The target was a YokE-like PH domain-containing protein from Nitriliruptor sp., or possibly one domain of it.

Target sequence: MLRRTSHHLAAEEVLLGTAVGLEIDGRRRQVLLLTDQRVLRVGLRNDVPDELPVAGSRAAFAEVGGILTVSNAAGRLELRGVEPAAAGRVELLLGWHRSRLRSRATEDLRHVRIVPA

Starting binder: SEEEERLLEKLERRIERYREAREEQQEELREEGPLDEDAVEVLEEVMRLYERVIEAFESLTDEQKREVVRRLRNRPPSLQELLRILEEVLRQ

Co-folded model of the target and the binder:
């Protein structure tokens, strides 16, 4: 059960998507929150999130182990056991914000949503 | 004042962004099939907060909206704090 994950959100950001997985080196479930400003990783019962800004960040997904990695020059956030569809949405949304192609990003999001990979 | 008007326009744009986010998440849920139960719970929690914020804001008079802007001046609120302030002003 999630415990007030919304407490971590600022009014100036908007939640765009989520992914759930496990700690790389543990058994605890964690949720990744993607907003238009940052990526947060928070435990389902943990009050202290780890975060990276969206600016300058990239996502990668490894099918072996279901490992979603979000990283930039300063750090990285990882989850294992992530569903491929959820990881793909994170990759797409993060790429969209990085590219800042508003009209193209809208079309890309609709294409991904309408035509499953 | 002109500053208050500018801040109110910014808040109105923020409210519209919340409305857009709710629409996008509802469409995604319909198209993608079942997501992880915990991921859905988080999305729904936040979307319910956005709904409450929108409803409270739209229930305010123009004077009440200006009061909200005055309380938020020079500080960035959390989402929960924004909701609390809106609801406090609405009761006045």
């Amino acid at each position: 059960m999630l415990r007030r994950t919304s407490h971590h959100l600022a009014a100036e950001e908007v939640l765009l998507g989520t992914a759930v997985g496990l700690e790389i080196d543990g058994r605890r479930r964690q949720v990744l929150l993607l907003t238009d400003q940052r990526v947060l990783r928070v435990g389902l019962r943990n009050d202290v999130p780890d975060e990276l800004p969206v600016a300058g960040s990239r996502a990668a997904f490894a099918e072996v182990g279901g490992i979603l990695t979000v990283s930039n020059a300063a750090g990285r956030l990882e989850l294992r056991g992530v569903e491929p569809a959820a990881a793909g949405r994170v990759e797409l949304l993060l790429g969209w914000h990085r590219s800042r192609l508003r009209s193209r990003a809208t079309e890309d999001l609709r294409h991904v949503r309408i035509v499953p990979a | 004042s002109e500053e208050e008007e500018r801040l109110l326009e910014k808040l109105e744009r923020r409210i519209e962004r919340y409305r857009e986010a709710r629409e996008e998440q509802q469409e995604e849920l319909r198209e993608e099939g079942p997501l992880d139960e915990d991921a859905v719970e988080v999305l729904e929690e936040v979307m319910r907060l956005y709904e409450r914020v929108i409803e409270a804001f739209e229930s305010l008079t123009d004077e009440q909206k200006r009061e909200v802007v005055r309380r938020l001046r020079n500080r960035p609120p959390s989402l929960q704090e924004l909701l609390r302030i809106l609801e406090e002003v609405l009761r006045q």

All structures and binding outcomes below were computed, not measured.

## Design 1

With Arg17→Phe (binder helix 1) and Val46→Ile (helix 2), predicted binding was much weaker, and no reliable pose emerged. Arg17 had lain against target Val14 and formed a salt bridge with target Asp36, which phenylalanine cannot do. Val46 had packed against target Ser6, Leu9 and Leu15, where extra bulk may not have fitted.

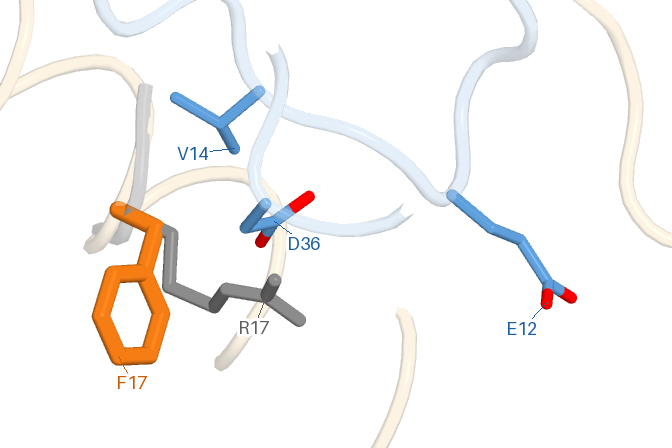
Arg17→Phe overlaid on the earlier pose near target Glu12, Val14 and Asp36, with the old side chain gray, the new orange and target residues blue. In every panel, a dashed line is a polar contact in that particular model; the text follows the consensus of the predictions, so the two can differ.

## Design 2

Glu45→Ser (helix 2) and Ser78→Trp (loop) ranked far worse than the starting binder, leaving the pose uncertain. Serine may have been too short to keep Glu45's hydrogen bond to target Ser6, while tryptophan added bulk where Ser78 had only grazed target Leu9 to Ala11.

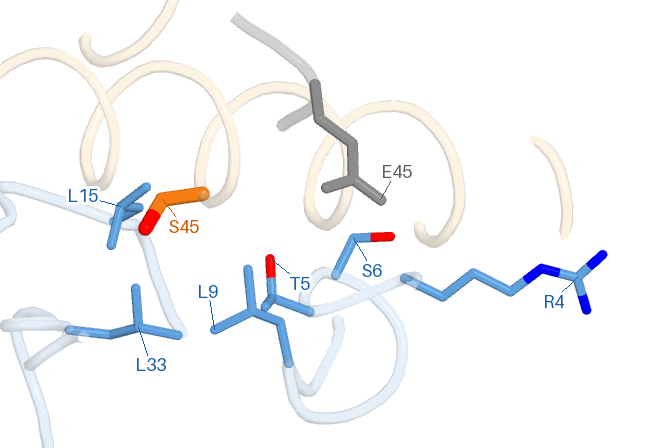
Glu45→Ser overlaid on the earlier pose near target Thr5, Ser6 and Leu9.

## Design 3

Leu35→Ser (loop) and Leu82→His (helix 4) raised predicted affinity, and this design became the current lead. Leu35 had rested on target Arg89, whereas Ser35 hydrogen-bonded to target Glu83. His82 kept leucine's contact with target Ala11. Binder Arg17 gained a hydrogen bond to the target Glu12 backbone, while binder Arg14 stopped packing against that residue. The new polar contacts may have helped, but neither mutation was tested alone.

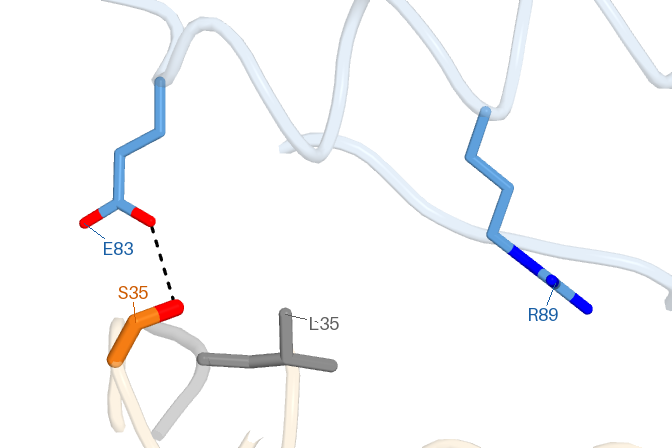
Leu35→Ser with target Glu83 and Arg89.

## Design 4

Glu28→Tyr (helix 1) with Asp38→Arg (helix 2) badly underperformed the current lead in silico, yielding no dependable pose. Glu28 and Asp38 had formed salt bridges with target Arg89 and Arg29, respectively. Both acids were removed, and Arg38 probably faced repulsion from target Arg29.

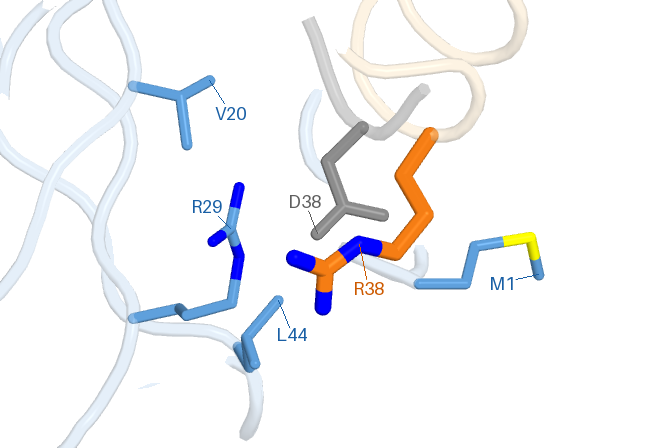
Asp38→Arg overlaid on the earlier pose near target Val20 and Arg29.

## Design 5

The predicted effect of Ser35→Thr (loop) and Tyr50→Asn (helix 2) was strongly negative, and the binder could not be placed confidently. Threonine retained the hydroxyl that Ser35 had offered target Glu83. Asparagine, however, was probably too short to reproduce Tyr50's packing on target Val14 and hydrogen bond to the target Leu15 backbone.

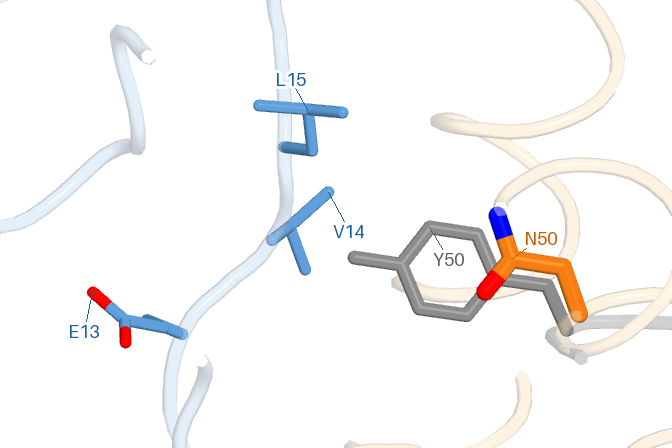
Tyr50→Asn overlaid on the earlier pose near target Val14 and Leu15.

## Design 6

Ser35→Ala (loop) and Asp38→Val (helix 2) left predicted affinity about unchanged and were not kept. Ala35 lost the hydrogen bond to target Glu83. Val38 lost the salt bridge to target Arg29 but packed against target Val20 and Leu44. Neither polar contact appeared essential, although the added hydrophobic packing may have compensated.

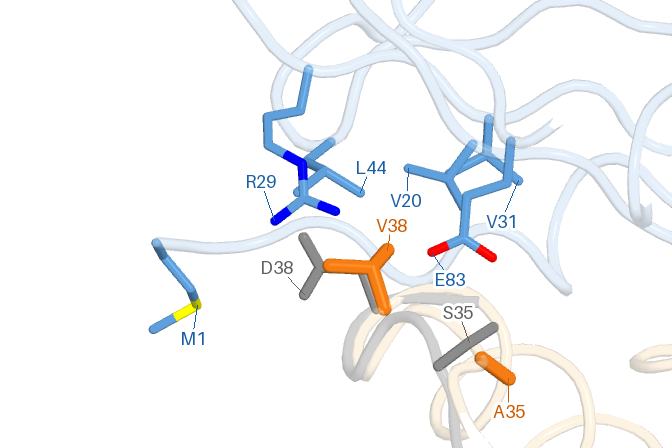
Asp38→Val and Ser35→Ala with target Val20, Arg29, Leu44 and Glu83.

## Design 7

Glu45→Gln and Leu49→Tyr, both in helix 2, ranked far worse and gave no trustworthy pose. Glu45 had hydrogen-bonded to target Ser6, which Leu49 only brushed. A neutral amide may have been a poorer partner there, or the tyrosine ring may have crowded the site.

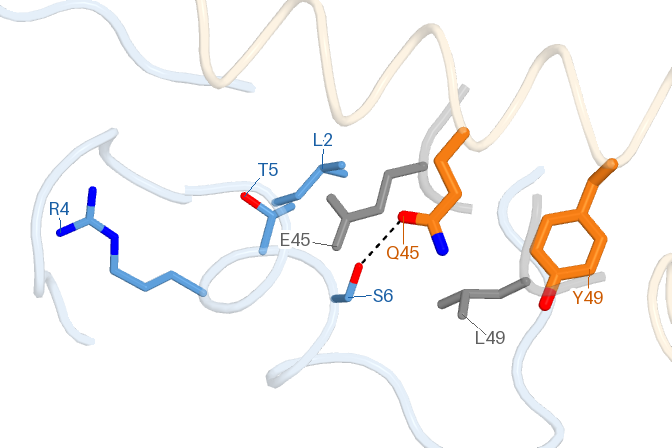
Glu45→Gln and Leu49→Tyr with target Arg4, Thr5 and Ser6.

## Design 8

Glu28→Tyr (helix 1) with Pro77→Val (loop) outperformed the current lead in silico and replaced it. Tyr28 gave up the salt bridge to target Arg89 but still packed against it, a pairing that suits aromatic rings. Val77 lost proline's packing on target Ala11 but kept their backbone hydrogen bond. Binder Val42 gained contact with target Val31, and binder Glu45 a hydrogen bond to the target Ser6 backbone. Since Tyr28 was tolerated here, Arg38 was the likelier liability in design 4.

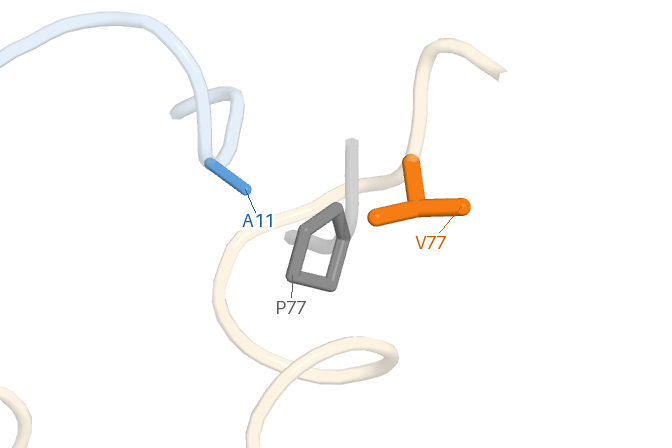
Pro77→Val with target Ala11.

## Design 9

Predicted affinity was much lower with Asp36→Glu (loop) and Met47→Ile (helix 2), and the pose was unresolved. Binder Asp36 had packed on target Val20 and paired with target Arg29, while Met47 had made no consistent target contact. Because the charge was preserved, the longer acid or disturbed helix packing may have been responsible.

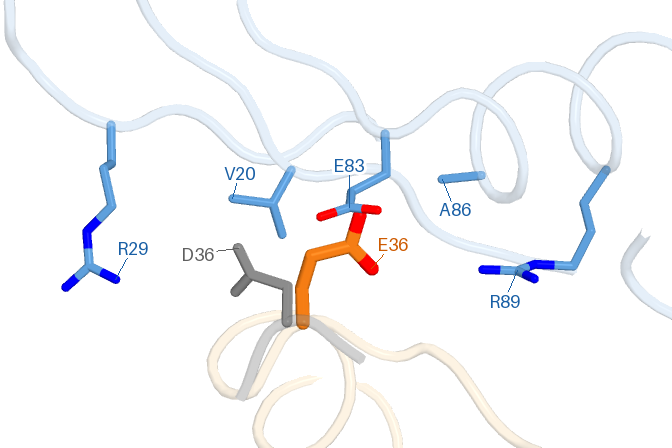
Asp36→Glu with target Val20, Arg29 and Glu83.

## Design 10

Val77→Asp (loop) and Gln80→Arg (helix 4) made predicted binding much weaker. Arg80 kept glutamine's contacts with target Ser6 and His7 and added a hydrogen bond to the latter. Asp77 lost the backbone bond to target Ala11 and sat against the like-charged target Glu12, while binder Glu45 lost its bond to the target Ser6 backbone. Repulsion and these lost bonds plausibly outweighed the gain.

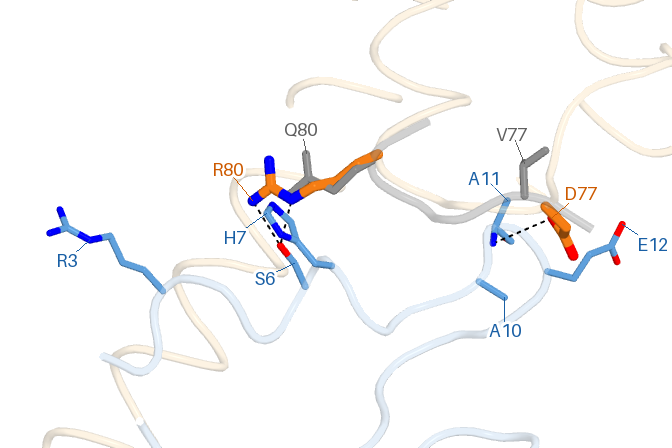
Gln80→Arg and Val77→Asp with target Ser6, His7, Ala11 and Glu12.

## Design 11

Arg14→Glu (helix 1) and Ala39→Ile (helix 2) ranked far below the current lead, with no credible pose. In that lead, Arg14 packed on target Ala11 and Glu12 and formed a salt bridge with the latter, so charge reversal probably introduced repulsion. Isoleucine may also have overfilled Ala39's place against target Val20.

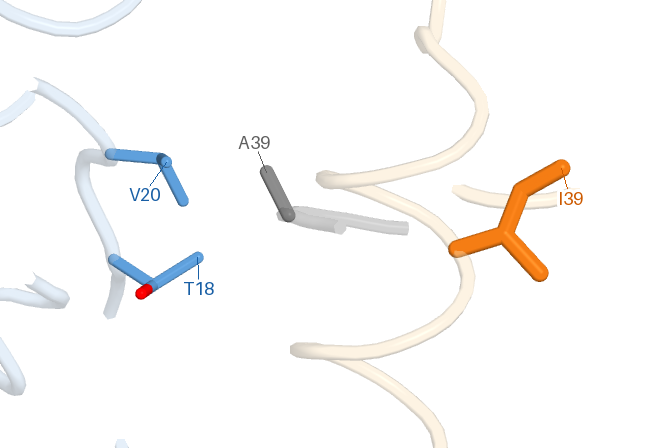
Ala39→Ile overlaid on the earlier pose near target Thr18 and Val20.

## Design 12

The predicted effect of Glu20→Asp (helix 1) and Glu32→Ile (loop) was roughly neutral, and the current lead stood. Neither glutamate had a persistent target contact in that lead, nor did Asp20, but Ile32 reached target Ala85. Binder Asp36 shifted from target Val20 and Arg29 to target Glu83, which lost its hydrogen bond from binder Ser35. This loop thus seemed able to rearrange at little cost.

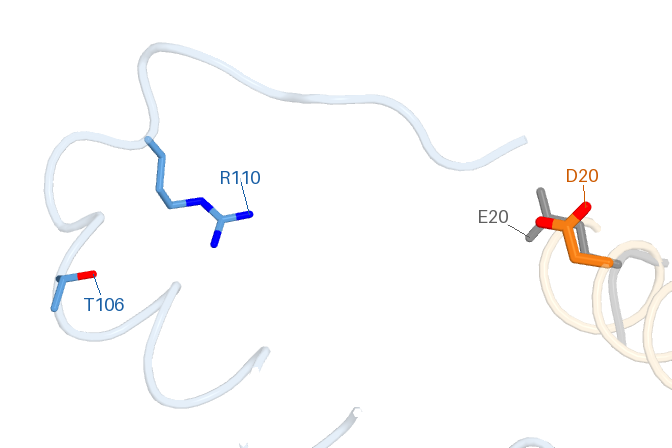
Glu20→Asp with target Thr106 and Arg110.

## Design 13

Two loop mutations, Ser35→Asn and Ser78→Asp, sharply lowered predicted affinity and left the binder without a settled position. Ser35 had bonded to target Glu83 through both backbone and side chain, and Ser78 had lightly touched target Leu9 to Ala11. Added size or charge may have disturbed either loop, though these contacts offered no clear explanation.

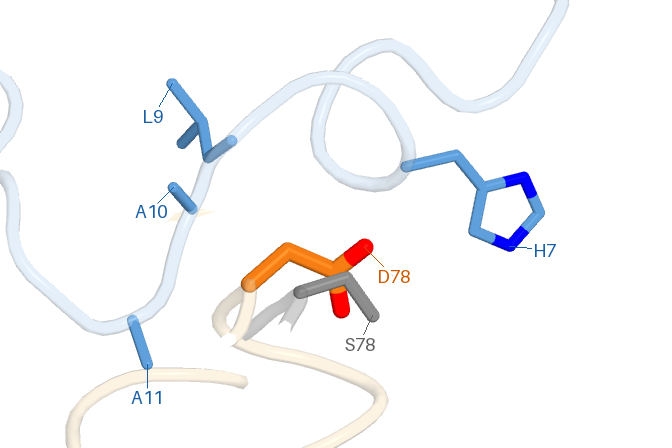
Ser78→Asp overlaid on the earlier pose near target Leu9, Ala10 and Ala11.

## Design 14

Arg14→Leu (helix 1) with Asp36→Tyr (loop) underperformed heavily in silico, producing no reliable pose. The mutations removed the charges that had paired with target Glu12 and Arg29, respectively. The Arg29 pairing had seemed dispensable in design 12, which pointed to the loss of Arg14 or the bulk of tyrosine.

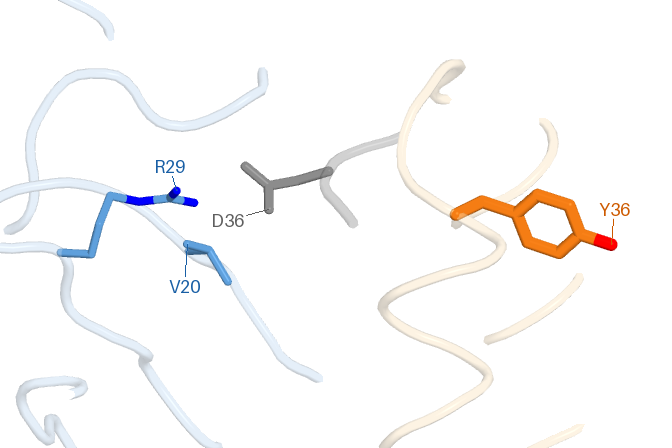
Asp36→Tyr overlaid on the earlier pose near target Val20 and Arg29.

## Design 15

With Arg14→Met (helix 1) and Leu79→Trp (helix 4), predicted binding was far weaker and the pose uncertain. Methionine could not replace the salt bridge to target Glu12. Leu79 had packed on target Leu9 and shared a backbone hydrogen bond with it, a close fit that tryptophan may have disrupted.

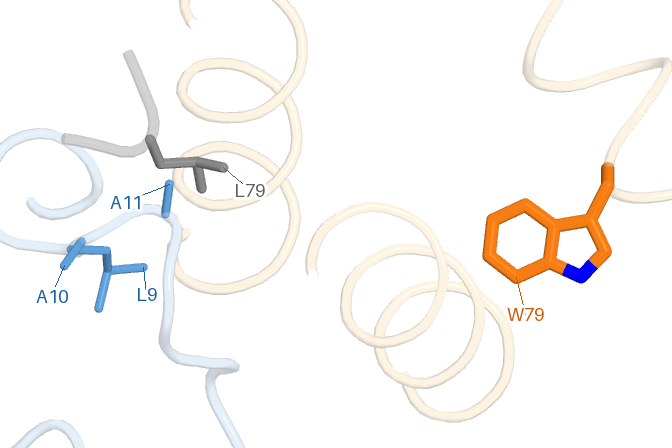
Leu79→Trp overlaid on the earlier pose near target Leu9, Ala10 and Ala11.

## Design 16

Glu32→His (loop) and Tyr50→Leu (helix 2) had a large negative predicted effect, with no convincing pose. Glu32 had lacked a stable target contact and had tolerated isoleucine. The likelier cause was losing Tyr50, whose hydroxyl had bonded to the target Leu15 backbone.

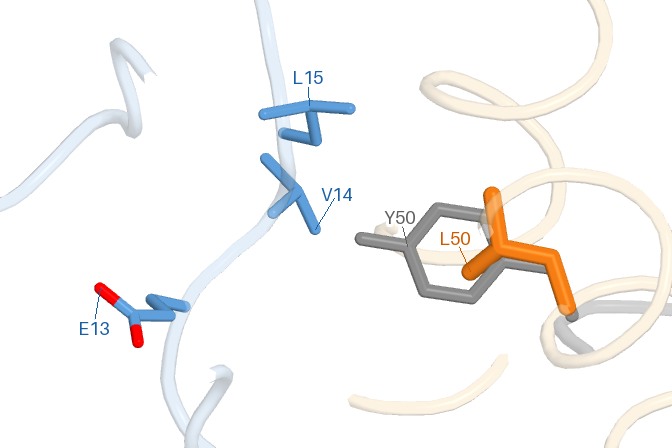
Tyr50→Leu overlaid on the earlier pose near target Val14 and Leu15.

## Design 17

Tyr28→Glu (helix 1) and Glu41→Val (helix 2) ranked worse than the current lead. Glu28 traded packing on target Arg89 for a salt bridge, and Val41 lost glutamate's contact with target Leu2. Elsewhere in the binder, Glu45 lost packing and a backbone bond with target Ser6, Leu43 moved from target Thr18 to Leu15, and the Ala39 backbone bonded to target Thr18. The restored salt bridge apparently did not offset the losses.

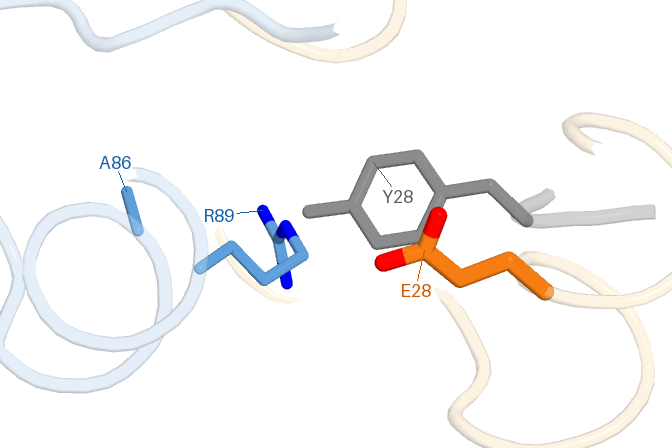
Tyr28→Glu with target Ala86 and Arg89.

## What the predictions favor

Design 8 was the best overall, carrying Glu28→Tyr, Leu35→Ser, Pro77→Val and Leu82→His. It ranked better than the starting binder and had a confidently predicted interface.

Final binder: SEEEERLLEKLERRIERYREAREEQQEYLREEGPSDEDAVEVLEEVMRLYERVIEAFESLTDEQKREVVRRLRNRPVSLQEHLRILEEVLRQ

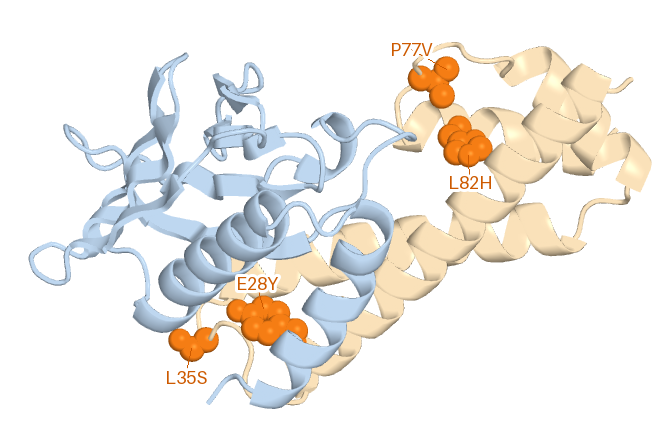
The final complex, with the target pale blue, the binder pale orange and side chains that differ from the start as orange spheres.

Because mutations came in pairs, individual preferences remain inferences. The predictions favor a binder that grips the target stretch from Ala11 to Leu16. Binder Arg14 and Arg17 supplied positive charges for target Glu12 and Asp36, while binder Tyr18, Gln25 and Tyr50 hydrogen-bonded to the target backbone. Every design replacing Arg14 or Tyr50 ranked far worse.

Nearby, the predictions favor an acid at binder position 45 for target Thr5 and Ser6, and backbone pairing from positions 77 and 79 to target Ala11 and Leu9. Binder Gln80 and His82 flanked that pairing. Modest hydrophobic side chains at binder positions 39, 42, 43, 46 and 79 covered target Leu9, Leu15, Thr18, Val20 and Val31. Tyrosine at 28 suited target Arg89, and a small residue at 35 suited the spot beside target Glu83.

The predictions disfavor like charges, notably acids at binder positions 14 or 77 near target Glu12 and arginine at 38 near target Arg29. Extra bulk at binder positions 36, 39, 46, 49, 78 or 79 also appeared only in designs with much weaker predicted binding.